# Editing a minibinder against a TACK group nucleotidyl transferase domain protein

The target was a polymerase nucleotidyl transferase domain-containing protein from the TACK group.

Target sequence: MDEVKLFGSFARGDYAEGSDLDLVVVSRDWEGVNYVERLSLLYKLWDKPLDANFIPLTPEELAERLEASVTLKDASKYWITIYRRDRRREQ

Starting binder: SRRRERVLEALLREFRPILAGRFERMLRESRGASEDAVVARFTRIQAALFNEFMPRYEAALGPDADPDGAALEYGAIRRYYLKRIARIKAQ

Predicted structure:
Amino acid sequence: MDEVKLFGSFARGDYAEGSDLDLVVVSRDWEGVNYVERLSLLYKLWDKPLDANFIPLTPEELAERLEASVTLKDASKYWITIYRRDRRREQ
Amino acid sequence: SRRRERVLEALLREFRPILAGRFERMLRESRGASEDAVVARFTRIQAALFNEFMPRYEAALGPDADPDGAALEYGAIRRYYLKRIARIKAQ
């Protein structure tokens, strides 16, 4: 997992009871993995009481989607990176 | 944007009853199964339908598509049924 970006009502601060989290999950590990399979893996790992919507993309797919996706282009104006892999170390 | 919304709504209107019917059949065939087993069976059903849904959405709209927005809307249907499974198995 390389980065996680929070968008939607929780990032804007206008959430209500029952609101879902909206998360972009960026990872090079998605390469070669079908989109629905990525979702299945994330939902299997998700054990929090709050429901989440996932958009699982490779870094390259995210860059492309920022050019083409109305949803992600709009989200990128305000989203919050809530996790980022520390690249200054190993790898 | 208006055309994008109409295409998405039309496809969701087509796919919702199919998913509902397959969900109900799966529940009938899964009496006594664990929550994890039912979730796994449902995951296969919704994945197969998503793999039909998304290419049709993209083909209908080409460069005008917003696949991330469409995936989020389809995801709301998936979450609805996952919540139903959890409620049924909590009994």
């Amino acid at each position: 997992m390389d980065e996680v970006k929070l968008f939607g009502s929780f990032a804007r601060g206008d959430y209500a009871e029952g609101s879902d989290l909206d998360l972009v999950v960026v990872s090079r590990d998605w390469e070669g993995v079908n989109y629905v399979e990525r979702l299945s893996l994330l939902y299997k790992l998700w054990d929090k009481p709050l429901d989440a919507n996932f958009i699982p993309l490779t870094p390259e797919e995210l860059a492309e989607r920022l050019e083409a996706s109305v949803t992600l282009k709009d989200a990128s104006k305000y989203w919050i990176t809530i996790y980022r892999r520390d690249r200054r170390r190993e790898q | 944007s208006r055309r994008r919304e109409r295409v998405l709504e039309a496809l969701l209107r087509e796919f919702r009853p199919i998913l509902a019917g397959r969900f109900e059949r799966m529940l009938r065939e899964s009496r006594g199964a664990s929550e994890d087993a039912v979730v796994a069976r449902f995951t296969r059903i919704q994945a197969a339908l998503f793999n039909e849904f998304m290419p049709r959405y993209e083909a209908a709209l080409g460069p005008d598509a917003d696949p991330d927005g469409a995936a989020l809307e389809y995801g709301a249907i998936r979450r609805y049924y996952l919540k139903r499974i959890a409620r049924i198995k909590a009994q």

All structures and binding outcomes here are computed predictions, with no affinity measurements behind them.

## Arg4 to Met, Asp66 to His and Arg78 to Lys

The binder was altered by Arg4 to Met in helix 1, Asp66 to His in a loop and Arg78 to Lys in helix 3. Its predicted grip loosened. Neither this mutant nor its parent, the starting design, docked convincingly, so no contact or single edit could be blamed. The parent stayed.

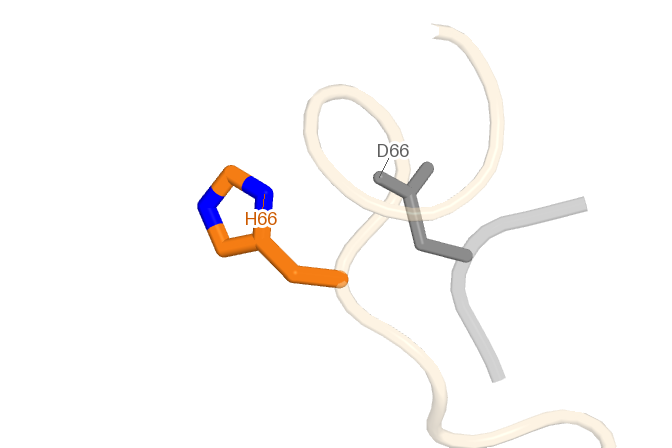
Asp66 to His, with the old binder overlaid on the new pose and no target residue near enough to draw (close-ups show old side chains gray, new ones orange and target residues blue). Each close-up shows one of several predicted models, with close polar atoms joined by dashes; the description keeps to bonds found in a majority of the models.

## Asp68 to Ile

The Asp68 to Ile mutant was predicted to bind less strongly than the parent and was dropped. It traded an acid in helix 3 for a branched hydrocarbon, but without a reliable pose the cause remained open.

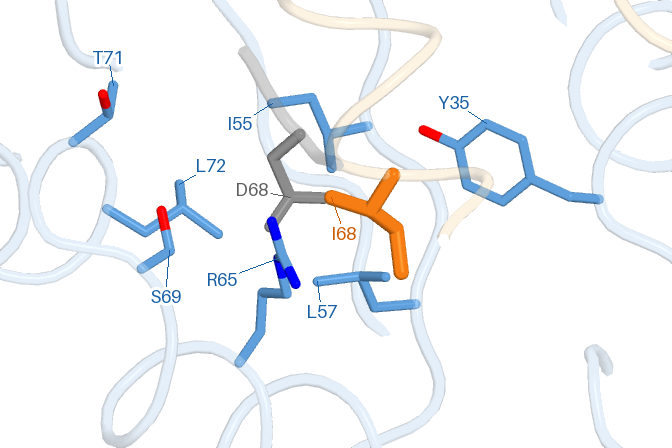
Asp68 to Ile near target Ile55, Arg65, Ser69 and Thr71.

## Ala47 to Ile

According to the prediction, Ala47 to Ile bound about as well as the parent. Extra hydrophobic bulk in helix 2 left the docking just as uncertain, and Ala47 stayed.

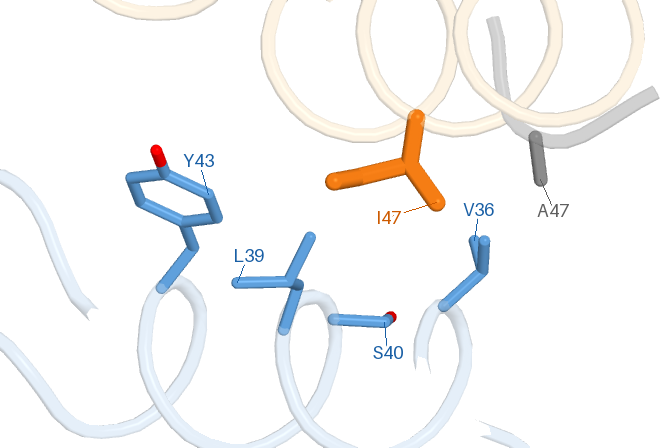
Ala47 to Ile near target Val36, Leu39, Ser40 and Tyr43.

## Phe50 to Leu

With Phe50 to Leu in place, modelled binding was much as before. Replacing this helix 2 ring with a smaller hydrophobe gave no trustworthy complex to interpret, and Phe50 was retained.

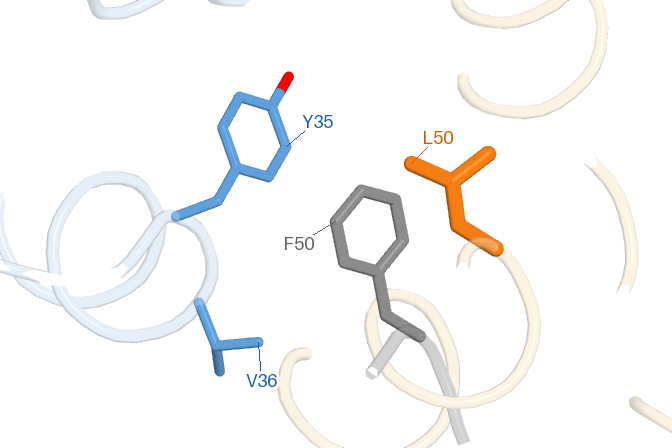
Phe50 to Leu beside target Tyr35 and Val36.

## Ala71 to Pro

Ala71 to Pro reduced predicted affinity and was discarded. Proline lacks the amide hydrogen used in helical hydrogen bonding and may have disturbed helix 3, though there was no dependable pose to check.

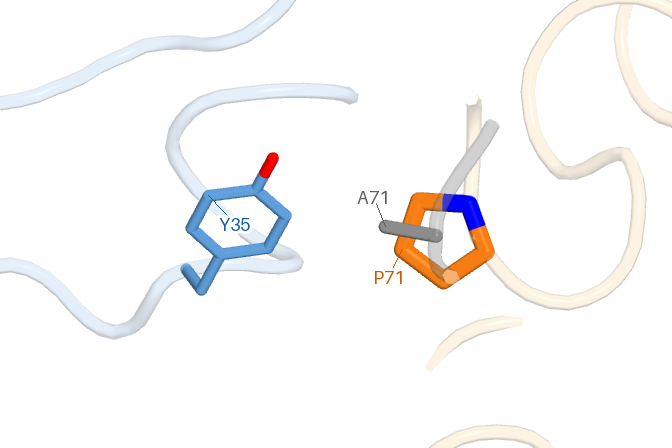
Ala71 to Pro beside target Tyr35.

## Gln46 to Val, Asp66 to Glu and Asp68 to Glu

The binder received Gln46 to Val, Asp66 to Glu and Asp68 to Glu together. Its computed grip tightened, and a credible pose appeared.

Glu68 formed a salt bridge with target Arg65, hydrogen bonded to Ser69, and packed against Ile55, Arg65, Thr71 and Leu72. Glu66 hydrogen bonded to target Ser69 and Thr71 and to the backbone of Val70 and Thr71. Val46, in helix 2, made no consistent contact. The acids looked well suited to this patch of hydrogen bond donors, but no edit could be credited alone. This mutant became the parent.

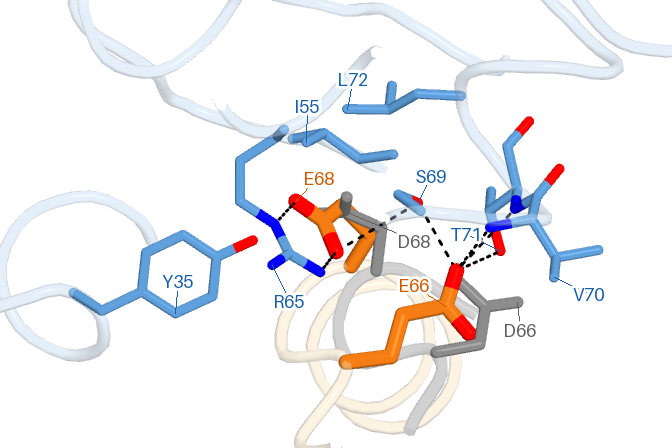
Asp66 to Glu and Asp68 to Glu among target Ile55, Arg65, Ser69, Val70, Thr71 and Leu72.

## Arg78 to Leu

The Arg78 to Leu mutant was predicted to bind far more strongly than the parent. Arg78 had rested against target Tyr43, whereas Leu78 met target Leu39 in a shifted pose. A compact hydrophobe probably suited this helical face better than a long, charged side chain.

The shift also gave binder Asp36 a salt bridge to target Lys44 and brought binder Thr43 against target Val36 and Glu37. Binder Asn51, Ala65 and Pro67 lost contacts with target Val36, Arg65 and Tyr35, respectively. The gain may therefore have reflected the whole rearrangement. Leu78 was carried forward.

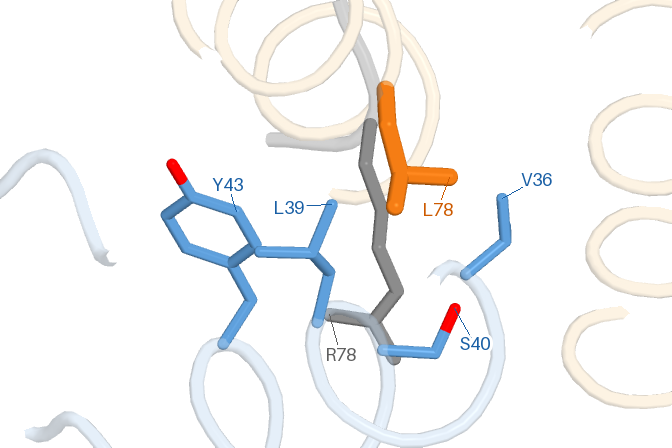
Arg78 to Leu near target Val36, Leu39, Ser40 and Tyr43, with the old binder overlaid on the new pose.

## Arg79 to Gln

In the prediction, Arg79 to Gln bound far worse than the parent. From helix 3, Arg79 had formed a salt bridge with target Asp20, hydrogen bonded to Asn53 and the Ala52 backbone, and lain against Tyr43 and Asp51. The mutant no longer docked reliably. Glutamine is shorter and neutral, so it probably could not sustain that network. Arg79 stayed.

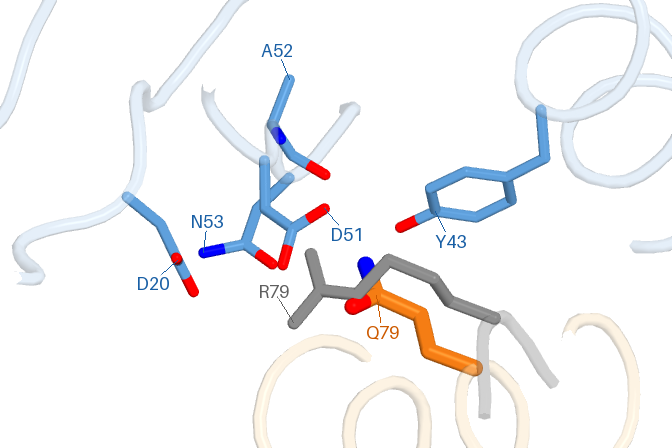
Arg79 to Gln near target Asp20, Tyr43, Asp51, Ala52 and Asn53, with the mutant overlaid on the parent's pose.

## Glu66 to Asp

Once Glu66 to Asp was introduced, the binder was expected to hold the target more tightly. In the shifted pose, Glu66 had touched target Val70 and hydrogen bonded to Thr71. Asp66 kept both contacts and added a hydrogen bond to the Thr71 backbone. Binder Gly69 also gained a backbone hydrogen bond to Thr71, and Leu78 reached target Ser40 and Tyr43.

The shorter acid may have let the loop sit closer. This return to the starting residue was kept, and it suggested that Glu66 had not been essential to the earlier gain.

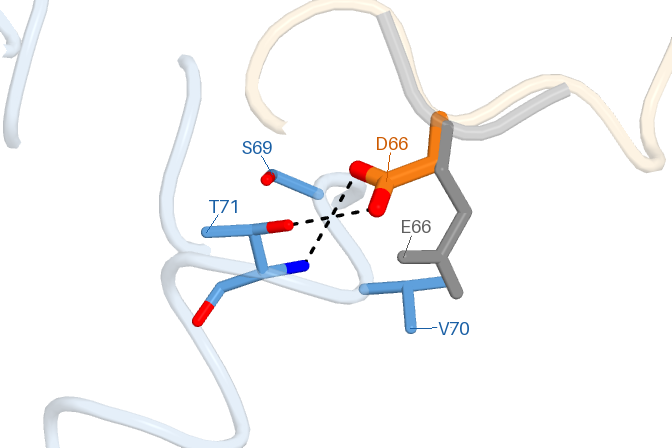
Glu66 to Asp beside target Ser69, Val70 and Thr71.

## Glu68 to Gly

Glu68 to Gly lowered modelled affinity. The salt bridge to target Arg65 and the packing on Ile55, Thr71 and Leu72 vanished, leaving a backbone hydrogen bond to Ser69. Binder Asp66 and Pro67 picked up contacts, while Gly69, Leu72 and Leu78 each lost one. Together with the earlier isoleucine result, this suggested that the site valued an acid as well as packing. Glu68 was retained.

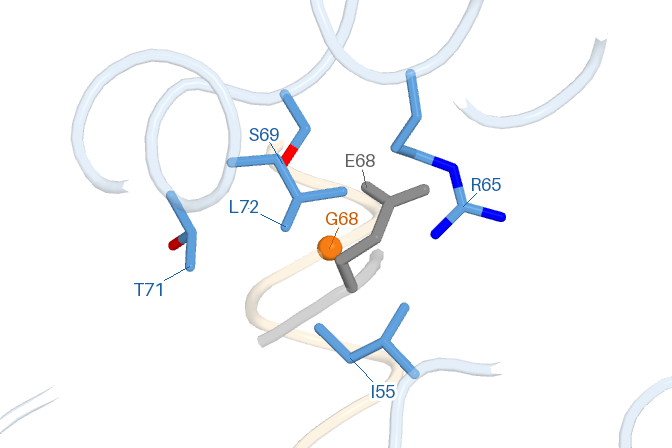
Glu68 to Gly near target Ile55, Arg65, Ser69, Thr71 and Leu72.

## Val46 to Phe

The binder was changed by Val46 to Phe, and its predicted grip stayed about the same. By now valine packed against target Val36, and the larger ring found no additional partner. Binder Leu78 lost touch with target Ser40 and Tyr43, apparently at little net cost. Val46 stayed.

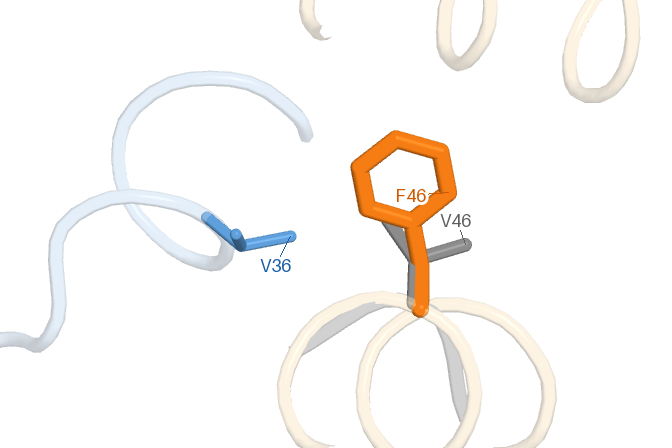
Val46 to Phe beside target Val36.

## Val46 to Ala, Leu72 to Trp and Arg79 to Glu

The mutant combining Val46 to Ala, Leu72 to Trp and Arg79 to Glu was computed to bind far less strongly than the parent. Ala46 only grazed target Val36. Trp72, in helix 3, kept leucine's contacts with target Asn53 and Ile55 and added Phe7. Glu79 lost arginine's entire polar network and merely brushed target Tyr43. Elsewhere, binder Asn51 and Asp66 gained hydrogen bonds, but Glu68 lost some packing and Gly69 its bond to target Thr71.

An acid near target Asp20 and Asp51 was the likeliest problem, given the glutamine result, although the edits were not separated. None was kept.

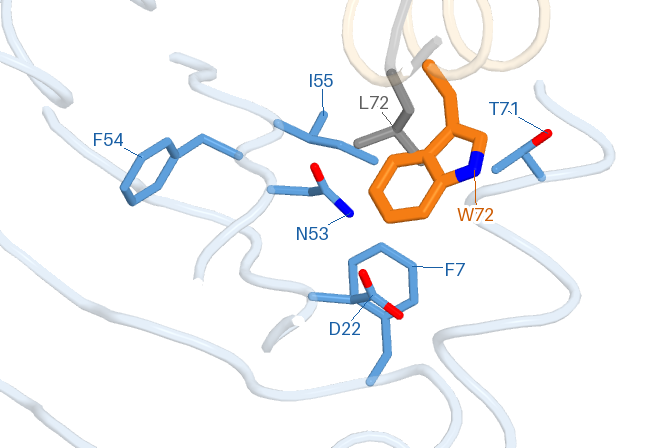
Leu72 to Trp near target Phe7, Asn53, Phe54 and Ile55.

## Leu78 to Lys

According to the prediction, Leu78 to Lys bound far worse than the parent. Leucine had nestled against target Leu39, Ser40 and Tyr43, while lysine left no believable pose. Burying a charge there was probably costly, consistent with arginine also trailing leucine. Leu78 remained.

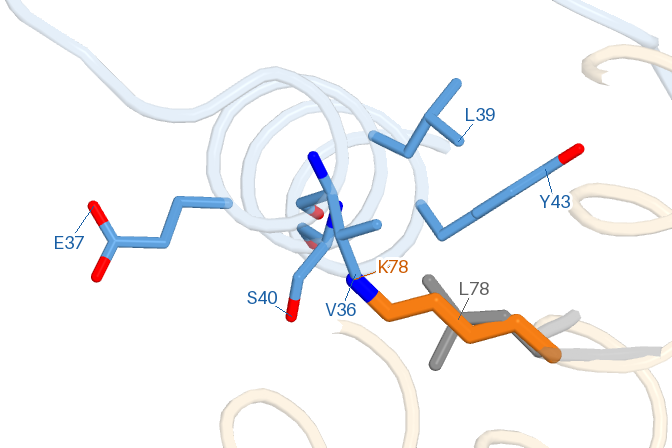
Leu78 to Lys near target Leu39, Ser40 and Tyr43, with the mutant overlaid on the parent's pose.

## Val39 to Ile

With Val39 to Ile in helix 2, expected binding was essentially unchanged. Valine had skimmed target Ser40, and isoleucine skimmed both Ser40 and Lys44. One more carbon at the rim seemed to bury little, and the parent stayed.

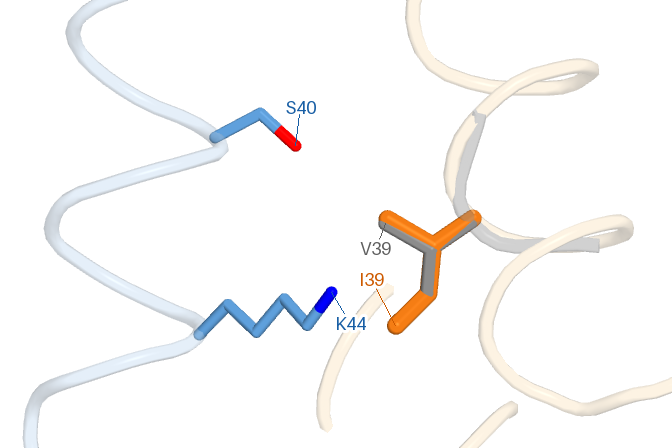
Val39 to Ile beside target Ser40 and Lys44.

## Thr43 to Ser

Thr43 to Ser weakened predicted affinity. Both helix 2 residues hydrogen bonded to target Ser40, but only threonine also packed against Val36, Glu37 and Ser40. Since the hydroxyl bond survived, the missing methyl group was the likely cause. Thr43 was kept.

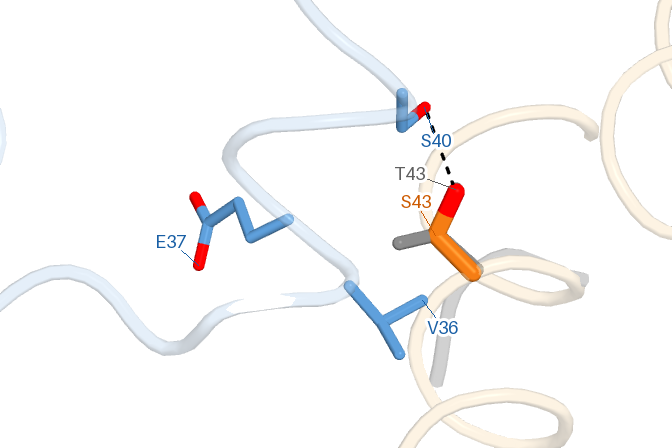
Thr43 to Ser beside target Val36, Glu37 and Ser40.

## Leu82 to Ile

The binder was altered by Leu82 to Ile in helix 3, leaving its modelled grip about where it was. Both isomers sat against target Ser40 and Tyr43, so the branch position seemed to matter little. Leu82 stayed.

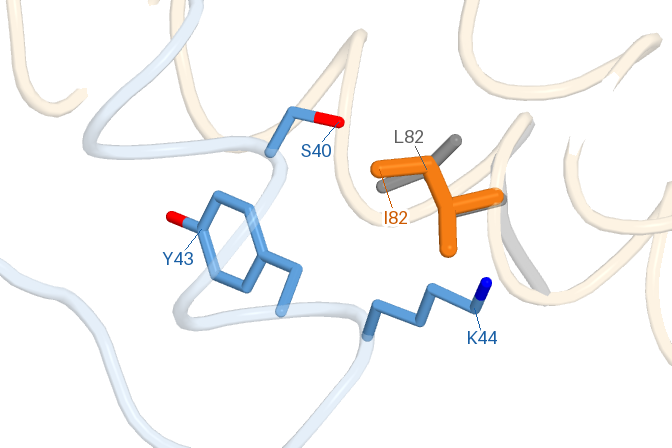
Leu82 to Ile near target Ser40, Tyr43 and Lys44.

## The best design and what this target wants

The best design came from the Glu66 to Asp mutant. It differed from the start by Gln46 to Val, Asp68 to Glu and Arg78 to Leu, docked with confidence, and was predicted to bind far better.

Final binder: SRRRERVLEALLREFRPILAGRFERMLRESRGASEDAVVARFTRIVAALFNEFMPRYEAALGPDADPEGAALEYGAILRYYLKRIARIKAQ

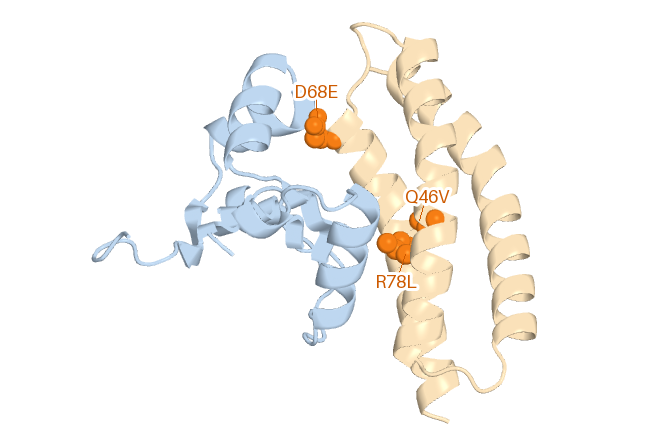
The final complex, with the target pale blue, the binder pale orange and side chains that differ from the start as orange spheres.

The predictions favored a hydrophobe between two oppositely charged anchors. Binder Leu78 covered target Leu39, Ser40 and Tyr43. Next to it, Arg79 supplied reach and positive charge toward target Asp20 and Asp51. On the other side, Glu68 paired with target Arg65, while the shorter Asp66 engaged the Thr71 backbone. In helix 2, Thr43 offered both a hydroxyl for target Ser40 and a methyl for packing.

Other binder residues supported this core. Ala47 and Phe50 lay against target Val36, Ala71 against Tyr35, and Leu72 against Asn53 and Ile55. Asp36 and Lys83 formed salt bridges with target Lys44 and Asp51, respectively, though neither was edited. Binder positions 39, 46 and 82 accepted another hydrophobe without predicted benefit.

The predictions argued against a positive charge at binder position 78, losing arginine at 79, removing the acid at 68 and trimming Thr43 to serine. Proline at 71 was also disfavored, although it was tried only before the binder had a reliable pose.